The target was the bacterial CRISPR-associated endoribonuclease Cas2.

Target sequence: MAEKHWHLITYDVRDPKRLRKVARALEGYGTRIQYSVFRCRLDPRAMEKLHWELNKLMEAEDDLLVIPLCPGCAAKVPTHSSGDQSDWGQPPPTFQIL

Starting minibinder sequence: SAEARERMRPAYFAVGLVFLSMSPEPGHEESFLRAFDRASLSTSNRRLFLEAAQEAARRRAKSEEEKRRMKAALEKLKARMGDPELAGFRFNLN

The predicted pose of the binder on its target:
């Protein structure tokens, strides 16, 4: 059974209509944590499928960065801290880091 | 473009926070290096990432020991990027 891993996905899409399509596709796979940054928990096959789908939507001028997180690394990512909006730590009230 | 870089700075800040939270893990920079290579990030975008990650370290580090650890992790990542135009980039976490 293929194990799911967290992935960070960030993108820079030059066209506003393509940008919305990329973001919409990513919303089907995970949760936005910042403008143009998503956190997705996917097994390797699902991640490659998502990667392929995004490449179909994107153009040569666009950028896509996919960072797989090992399970131990994902477990060490802090949730959040103070009320400062600069802190990335999105608390996971609706989904779990596994 | 300057506008695109300004738009991406918050995203790279968030990615930098994740990198720094993983820094004790021996192989964590490899995942980022492979991702940067796969994305064919330009020197300008690599510099923007280093700047954003530096700011993330400034906000995250709570002690001088953490500052040293985070700076060392960022220096190692920069060195392994192997971009000669970035060799002169120096981190300042003060």
């Amino acid at each position: 059974m293929a194990e799911k891993h967290w992935h960070l996905i960030t993108y820079d899409v030059r066209d506003p209509k393509r940008l919305r399509k990329v973001a919409r596709a990513l919303e089907g796979y995970g949760t936005r944590i910042q403008y143009s940054v998503f956190r997705c928990r996917l097994d390797p096959r699902a991640m490659e499928k998502l990667h392929w789908e995004l490449n179909k939507l994107m153009e040569a001028e666009d950028d896509l960065l996919v960072i797989p997180l090992c399970p131990g690394c994902a477990a060490k990512v802090p949730t959040h801290s103070s009320g400062d909006q600069s802190d990335w730590g999105q608390p996971p009230p609706t989904f779990q880091i596994l | 473009s300057a506008e695109a870089r300004e738009r991406m700075r918050p995203a790279y800040f968030a990615v930098g926070l994740v990198f720094l939270s993983m820094s004790p893990e021996p192989g964590h920079e490899e995942s980022f290096l492979r991702a940067f290579d796969r994305a064919s990030l330009s020197t300008s975008n690599r510099r923007l990432f280093l700047e954003a990650a530096q700011e993330a370290a400034r906000r995250r580090a709570k002690s001088e020991e953490e500052k040293r650890r985070m700076k060392a992790a960022l220096e190692k990542l920069k060195a392994r990027m192997g971009d000669p135009e970035l060799a002169g980039f120096r981190f300042n976490l003060n």

All structures and binding changes here came from a computer's predictions, and none was measured.

The first mutant, Phe13Tyr+Ser40Pro, was predicted to bind far better than the starting design. Neither original residue had held a steady contact. Now the binder's Tyr13, in helix 1, lay against target Pro91 and Pro92, a natural pairing for an aromatic ring, while Pro40, in a loop, met target Leu64 and formed a backbone-to-backbone hydrogen bond with it. The pose also shifted, and neither edit could be credited separately. This became the baseline, the design on which the next mutant was built and against which it was judged.

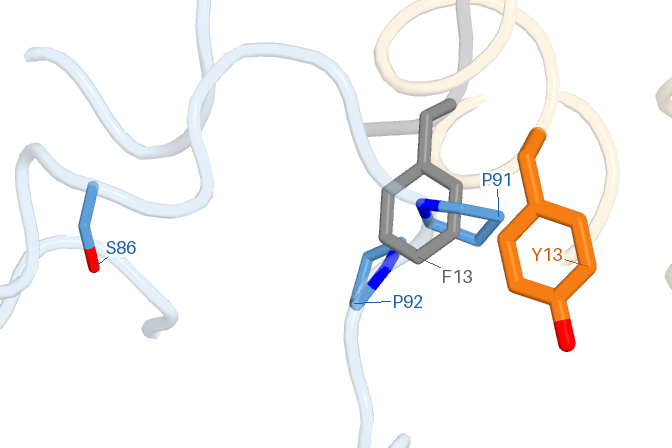
Phe13Tyr is shown with the old side chain in gray, the new one in orange, and target Ser86, Pro91 and Pro92 in blue. Only one of the repeated predictions is pictured each time, with dashes for its possible hydrogen bonds; the text follows the consensus of the predictions, so the two can differ.

Asn45Met greatly reduced predicted binding. From binder helix 3, the asparagine had hydrogen-bonded to target Asp12 and Asp63. Methionine's side chain cannot donate such bonds, and the mutant could not be placed reliably on the target, which suggested that this acidic patch needed a polar partner.

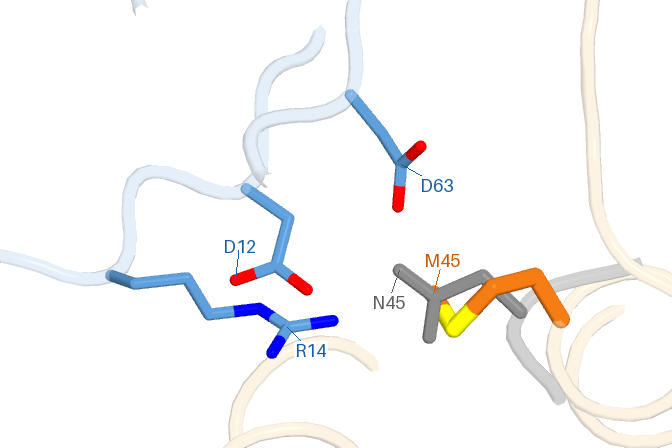
Asn45Met is shown with target Asp12, Arg14 and Asp63.

Val18Ser+Phe36Leu ranked far worse than the baseline. The binder's Val18, in helix 1, had rested on target Leu8, and Phe36, in helix 2, on target Leu65. Their smaller replacements only grazed those leucines. Poorer coverage of the target's hydrophobic strands was a likely cause, though the blame could not be divided between the edits.

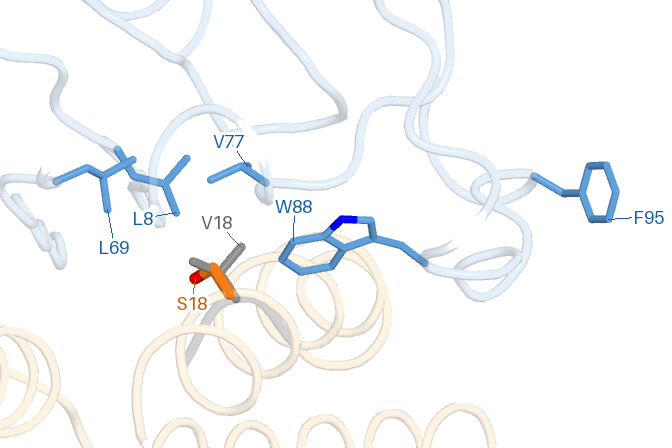
Val18Ser appears among target Leu8, Leu69, Val77 and Trp88.

For Pro10Ala+His28Ala, the predicted effect was negative. Binder position 10, in helix 1, traded target Pro91 for Phe95, while position 28, in helix 2, lost most of its contact with target Cys70 and Cys73. The backbone bond between binder Pro40 and target Leu64 also disappeared, so the cost may have spread beyond the edited sites.

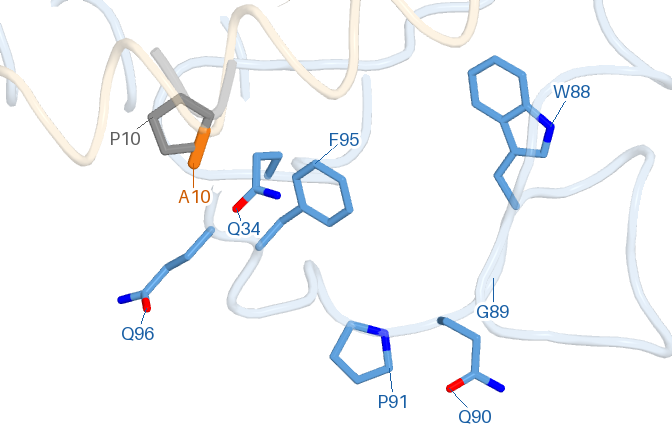
Pro10Ala is drawn with target Gln34, Trp88, Pro91 and Phe95.

Met8Asn+Pro40Trp was predicted to weaken binding sharply. In binder helix 1, Met8 had spanned target Tyr11, Asp12 and Ser36, whereas asparagine reached only Asp12, albeit with a hydrogen bond. Trp40 kept the backbone bond to target Leu64 and added contact with Asn55 and Asp63, but the pose shifted and binder Tyr13 left its proline partners. Lost reach at position 8 or added bulk at 40 could have been responsible.

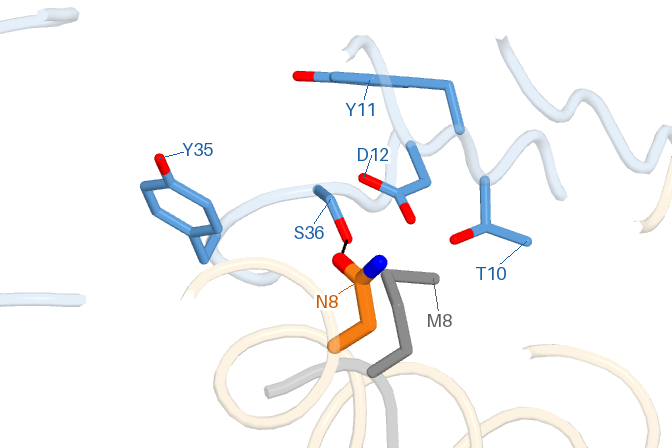
Met8Asn is shown beside target Tyr11, Asp12 and Ser36.

Ala14Leu improved predicted binding. The alanine, in binder helix 1, had scarcely reached target Gln34, but leucine settled against Ile33, Gln34 and Pro78. The larger hydrophobic side chain apparently filled unused space, outweighing the contacts lost by binder Tyr13 and Val15. This mutant became the baseline.

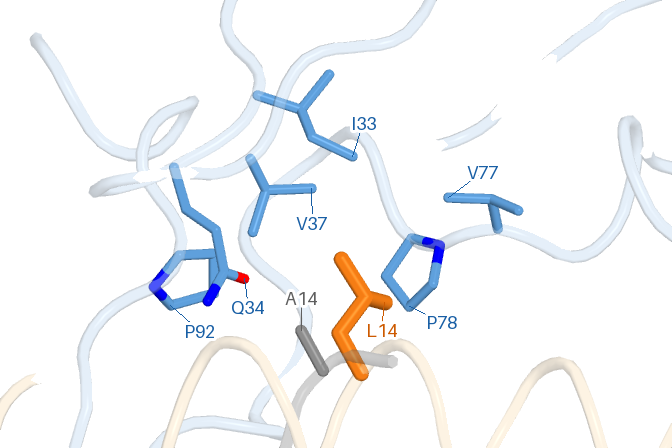
Ala14Leu appears with target Ile33, Gln34 and Pro78.

Tyr12His+Phe36Leu was predicted to bind far worse. The binder's Tyr12, in helix 1, had only brushed target Thr10 and Asp63, while Phe36 had covered target Leu65. No dependable pose emerged, leaving no new contacts to interpret. Phe36Leu had now featured in two large losses, which cast suspicion on it, but each time it had a companion edit.

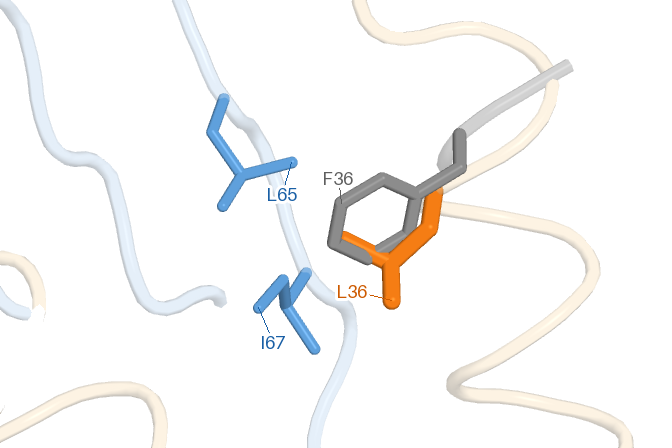
Phe36Leu is drawn beside target Leu65 and Ile67.

With Met8Tyr+Arg9Trp, predicted binding was greatly reduced. In binder helix 1, Tyr8 hydrogen-bonded to target Asp12 and exchanged contact with Tyr11 for Tyr35. Position 9, previously without a steady partner, met target Thr94 and bonded to the backbone of Pro92. Binder Val18 did lose target Leu8, but given the gains, the contacts did not readily explain so large a drop.

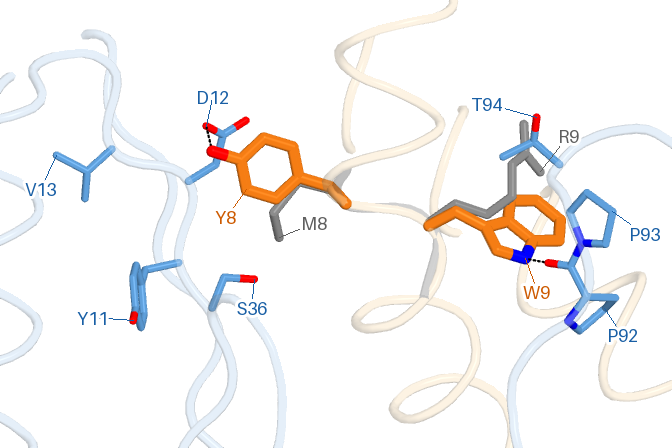
Met8Tyr+Arg9Trp is shown with target Tyr11, Asp12, Ser36, Pro92 and Thr94.

Ala11Asn+Ala39Val had a strongly negative predicted effect. The binder's Ala11, in helix 1, had lightly touched target Thr10, Gln34, Tyr35 and Val37, and Ala39, in the loop, had skimmed target Leu64 and Leu65. One or both sites may have lacked room for anything larger, although the mutant's placement was too uncertain to confirm that.

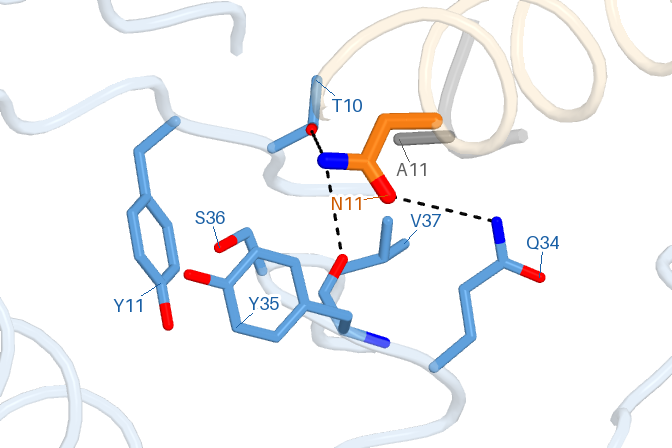
Ala11Asn appears among target Thr10, Gln34, Tyr35 and Val37.

Ser21Asp+Pro40Arg was predicted to strengthen binding. In binder helix 1, Ser21 had only grazed target Cys73 and Lys76, whereas aspartate hydrogen-bonded to His80. Arg40 retained the backbone bond to target Leu64, lay along Asp63, and added hydrogen bonds to Asn55 and the backbone of Glu59. A long, positive side chain plausibly suited that acidic loop. Binder Arg38 also gained a salt bridge to target Glu48. Both edits entered the baseline, their separate shares unknown.

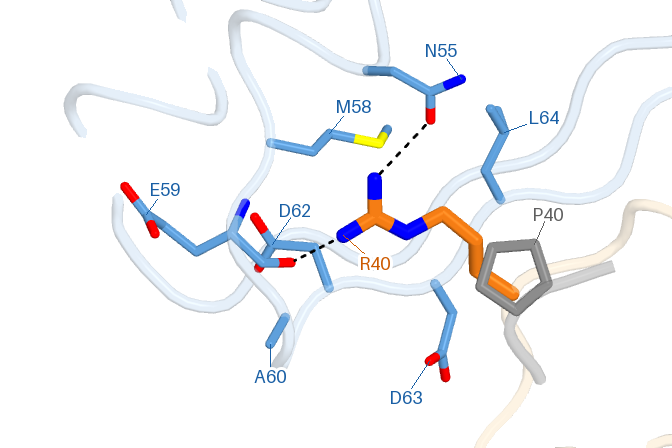
Pro40Arg is drawn with target Asn55, Glu59, Asp63 and Leu64.

Met8Gln left predicted binding essentially unchanged. Glutamine, similar in length to methionine, covered much the same patch, hydrogen-bonding to target Thr10, Ser36 and the backbone of Tyr11, while binder Ser42 lost a bond to target Asp63. Alongside the asparagine and tyrosine mutants, this hinted that length and flexibility mattered more here than polarity. The baseline kept methionine.

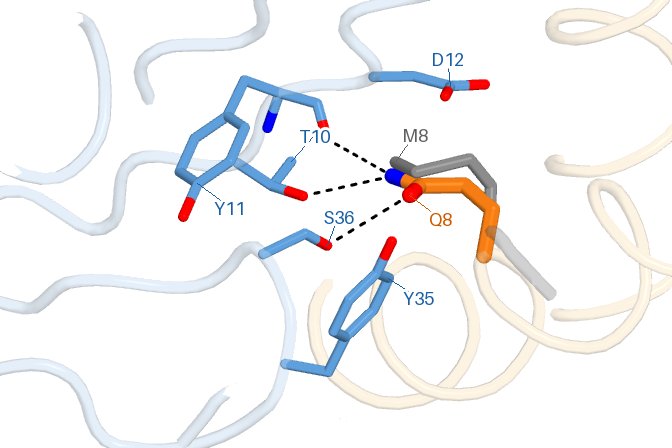
Met8Gln is shown with target Thr10, Tyr11, Asp12 and Ser36.

Ala35Met+Arg59His ranked about level with the baseline and was not retained. In binder helix 2, Met35 extended alanine's contact with target Ile67 to Leu65 and Pro68. In helix 3, His59 bonded to the backbone of target Gln90, where arginine had lacked a steady partner. Binder Phe36 lost target Leu65, however, so the methionine may partly have replaced existing packing.

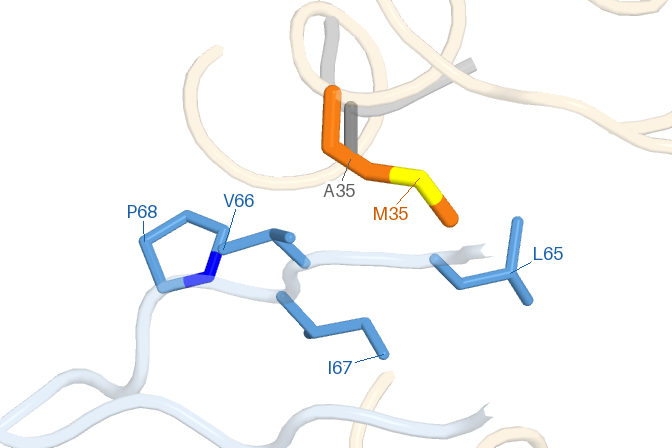
Ala35Met appears beside target Leu65, Ile67 and Pro68.

The predicted effect of Arg38Ala was roughly neutral. Trimming this residue in binder helix 2 removed its salt bridge to target Glu48 and its contact with His51. These evidently contributed little, perhaps because water competes well for charged groups. Arginine stayed in the baseline.

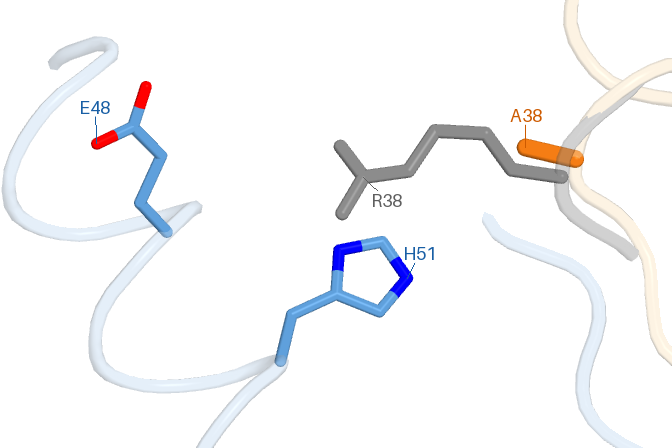
Arg38Ala is drawn with target Glu48 and His51.

Met22Val was predicted to bind about as well as the baseline, which stood. The shorter side chain in binder helix 1 kept target Cys73 but gave up Leu69, while binder Asp21 gained contact with target Lys76. Methionine's full reach seemed dispensable here.

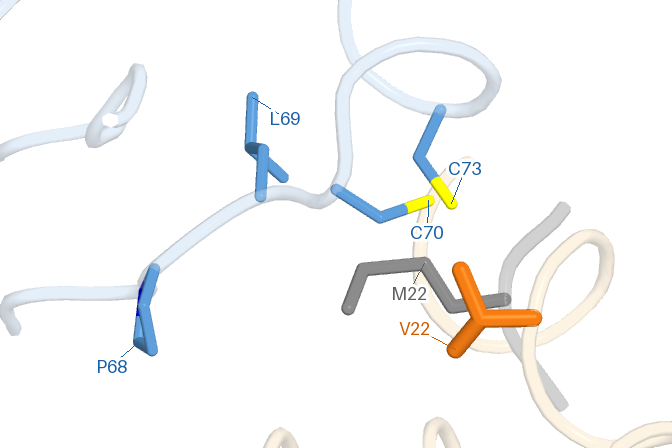
Met22Val is shown near target Leu69, Cys70 and Cys73.

Asp21Tyr+Arg40Trp ranked far worse. It replaced the side chains that had bonded to target His80, Asn55 and Glu59 with bulky aromatics, and no trustworthy pose resulted. Both mutants carrying tryptophan at binder position 40 had thus fared badly, which was consistent with crowding, though neither isolated it.

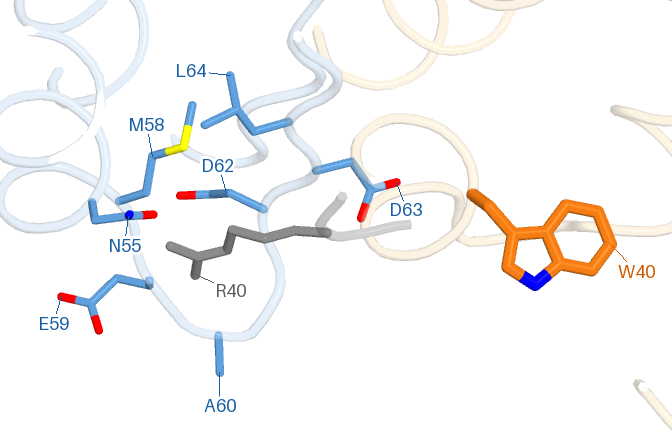
Arg40Trp, with the mutant laid onto the baseline's pose, appears with target Asn55, Glu59, Asp63 and Leu64.

After His28Ser+Arg60Lys, predicted binding was about unchanged, and neither edit was kept. Serine loosened the binder's contact with target Cys70, and position 60, in helix 3, remained at the fringe of target His80. This suggested that losing the histidine ring did not by itself explain the earlier Pro10Ala+His28Ala result.

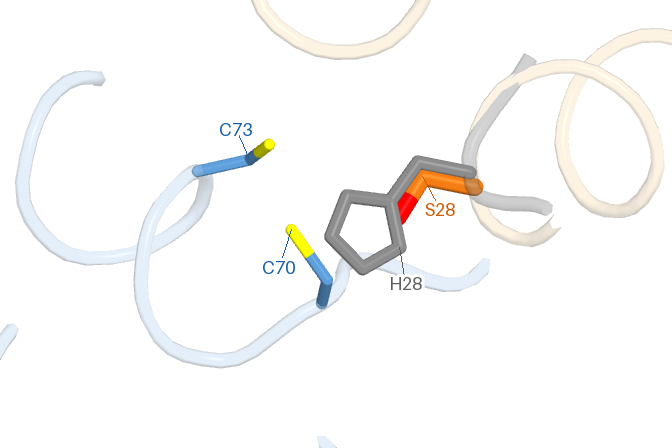
His28Ser is drawn beside target Cys70 and Cys73.

Arg40Gly+Phe49Ile made little difference to predicted binding. Glycine lost arginine's side-chain contacts but preserved the backbone bond to target Leu64, and Ile49, in binder helix 3, drew back from target Leu65. The backbone bond may have been what counted most at position 40, although new contacts, including a salt bridge from binder Arg7 to target Asp12, could have compensated. The baseline remained in place.

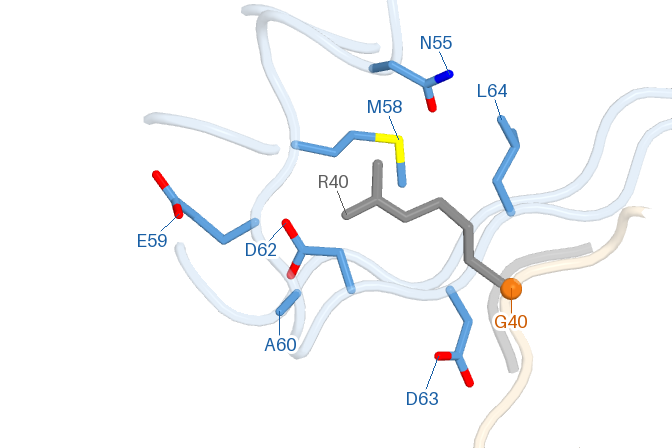
Arg40Gly is shown with target Asn55, Glu59, Asp63 and Leu64.

His28Phe+Ser42His ranked about the same as the baseline and was not carried forward. Phenylalanine met target Cys70 as histidine had. In the binder's loop, His42 maintained serine's hydrogen bonding to target Asp63, touched Glu61 and bonded to the backbone of Ala60. These additions brought no clear advantage, possibly because serine already supplied the useful interaction.

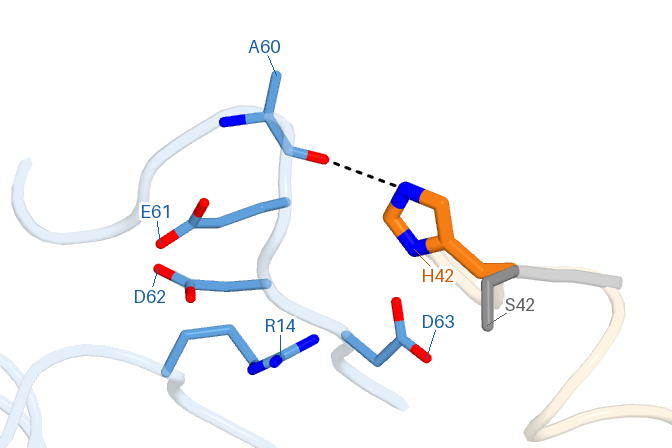
Ser42His appears with target Ala60, Glu61 and Asp63.

Asp21Ala+Met22Gln was predicted neither to strengthen nor to weaken binding appreciably. The binder's Ala21 gave up the bond to target His80 and leaned on Trp88, while Gln22 kept methionine's partners, Leu69 and Cys73, and bonded to the backbone of target Cys70. The His80 bond therefore looked replaceable, and the baseline was left as it was.

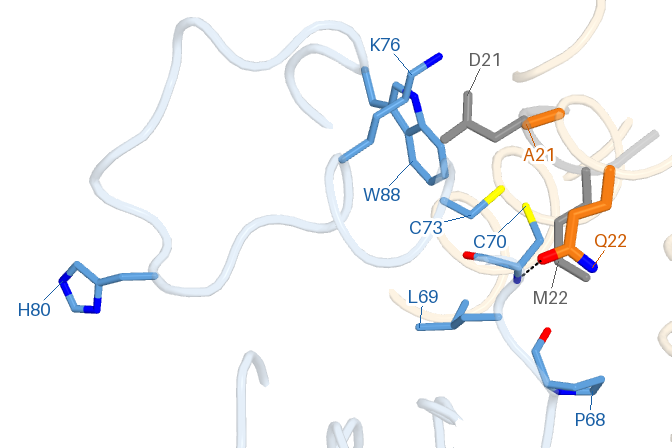
Asp21Ala+Met22Gln is drawn with target Leu69, Cys70, Cys73, His80 and Trp88.

The best design overall carried Phe13Tyr+Ala14Leu+Ser21Asp+Ser40Arg relative to the start. It was predicted to bind far better than the starting design, with a confidently modelled interface.

Final sequence: SAEARERMRPAYYLVGLVFLDMSPEPGHEESFLRAFDRARLSTSNRRLFLEAAQEAARRRAKSEEEKRRMKAALEKLKARMGDPELAGFRFNLN

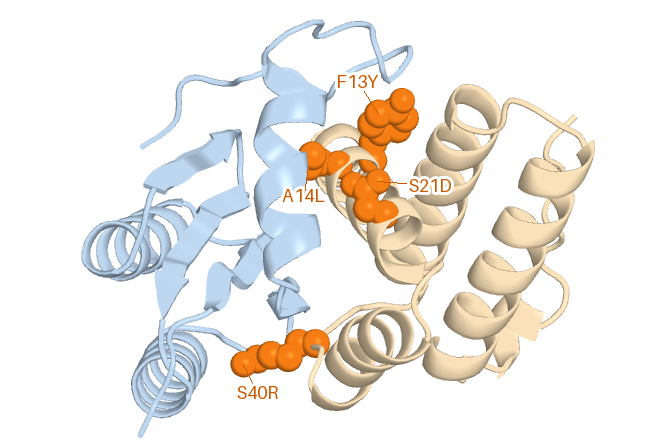
The whole final complex is shown with the target in pale blue, the binder in pale orange, and the side chains that differ from the start as orange spheres.

Taken together, the predictions favored a binder that covered the target's hydrophobic strands and offered hydrogen bonds to the acidic residues beside them. The clearest evidence, from single edits, supported leucine at binder position 14, by target Ile33 and Pro78, and asparagine at 45, facing target Asp12 and Asp63. Paired edits pointed less directly to tyrosine at 13, proline at 10, valine at 18, and phenylalanine at 36, over target Leu65. In the binder's loop, the favored designs had a backbone bond from position 40 to target Leu64, which proline, arginine and glycine all allowed, and a hydrogen-bonding side chain at 42 for target Asp63. Position 8 appeared to prefer a long, flexible residue such as methionine or glutamine.

Binder positions 21, 22, 28, 35 and 38 tolerated at least some substitutions, and extra contacts alone did not ensure better predicted binding. The predictions argued against methionine at 45 and, with the caution due to paired edits, against tryptophan at 40, large aromatics at 8, 9 or 21, enlarging the alanines at 11 and 39, histidine at 12, and shrinking the hydrophobic side chains at 18 and 36.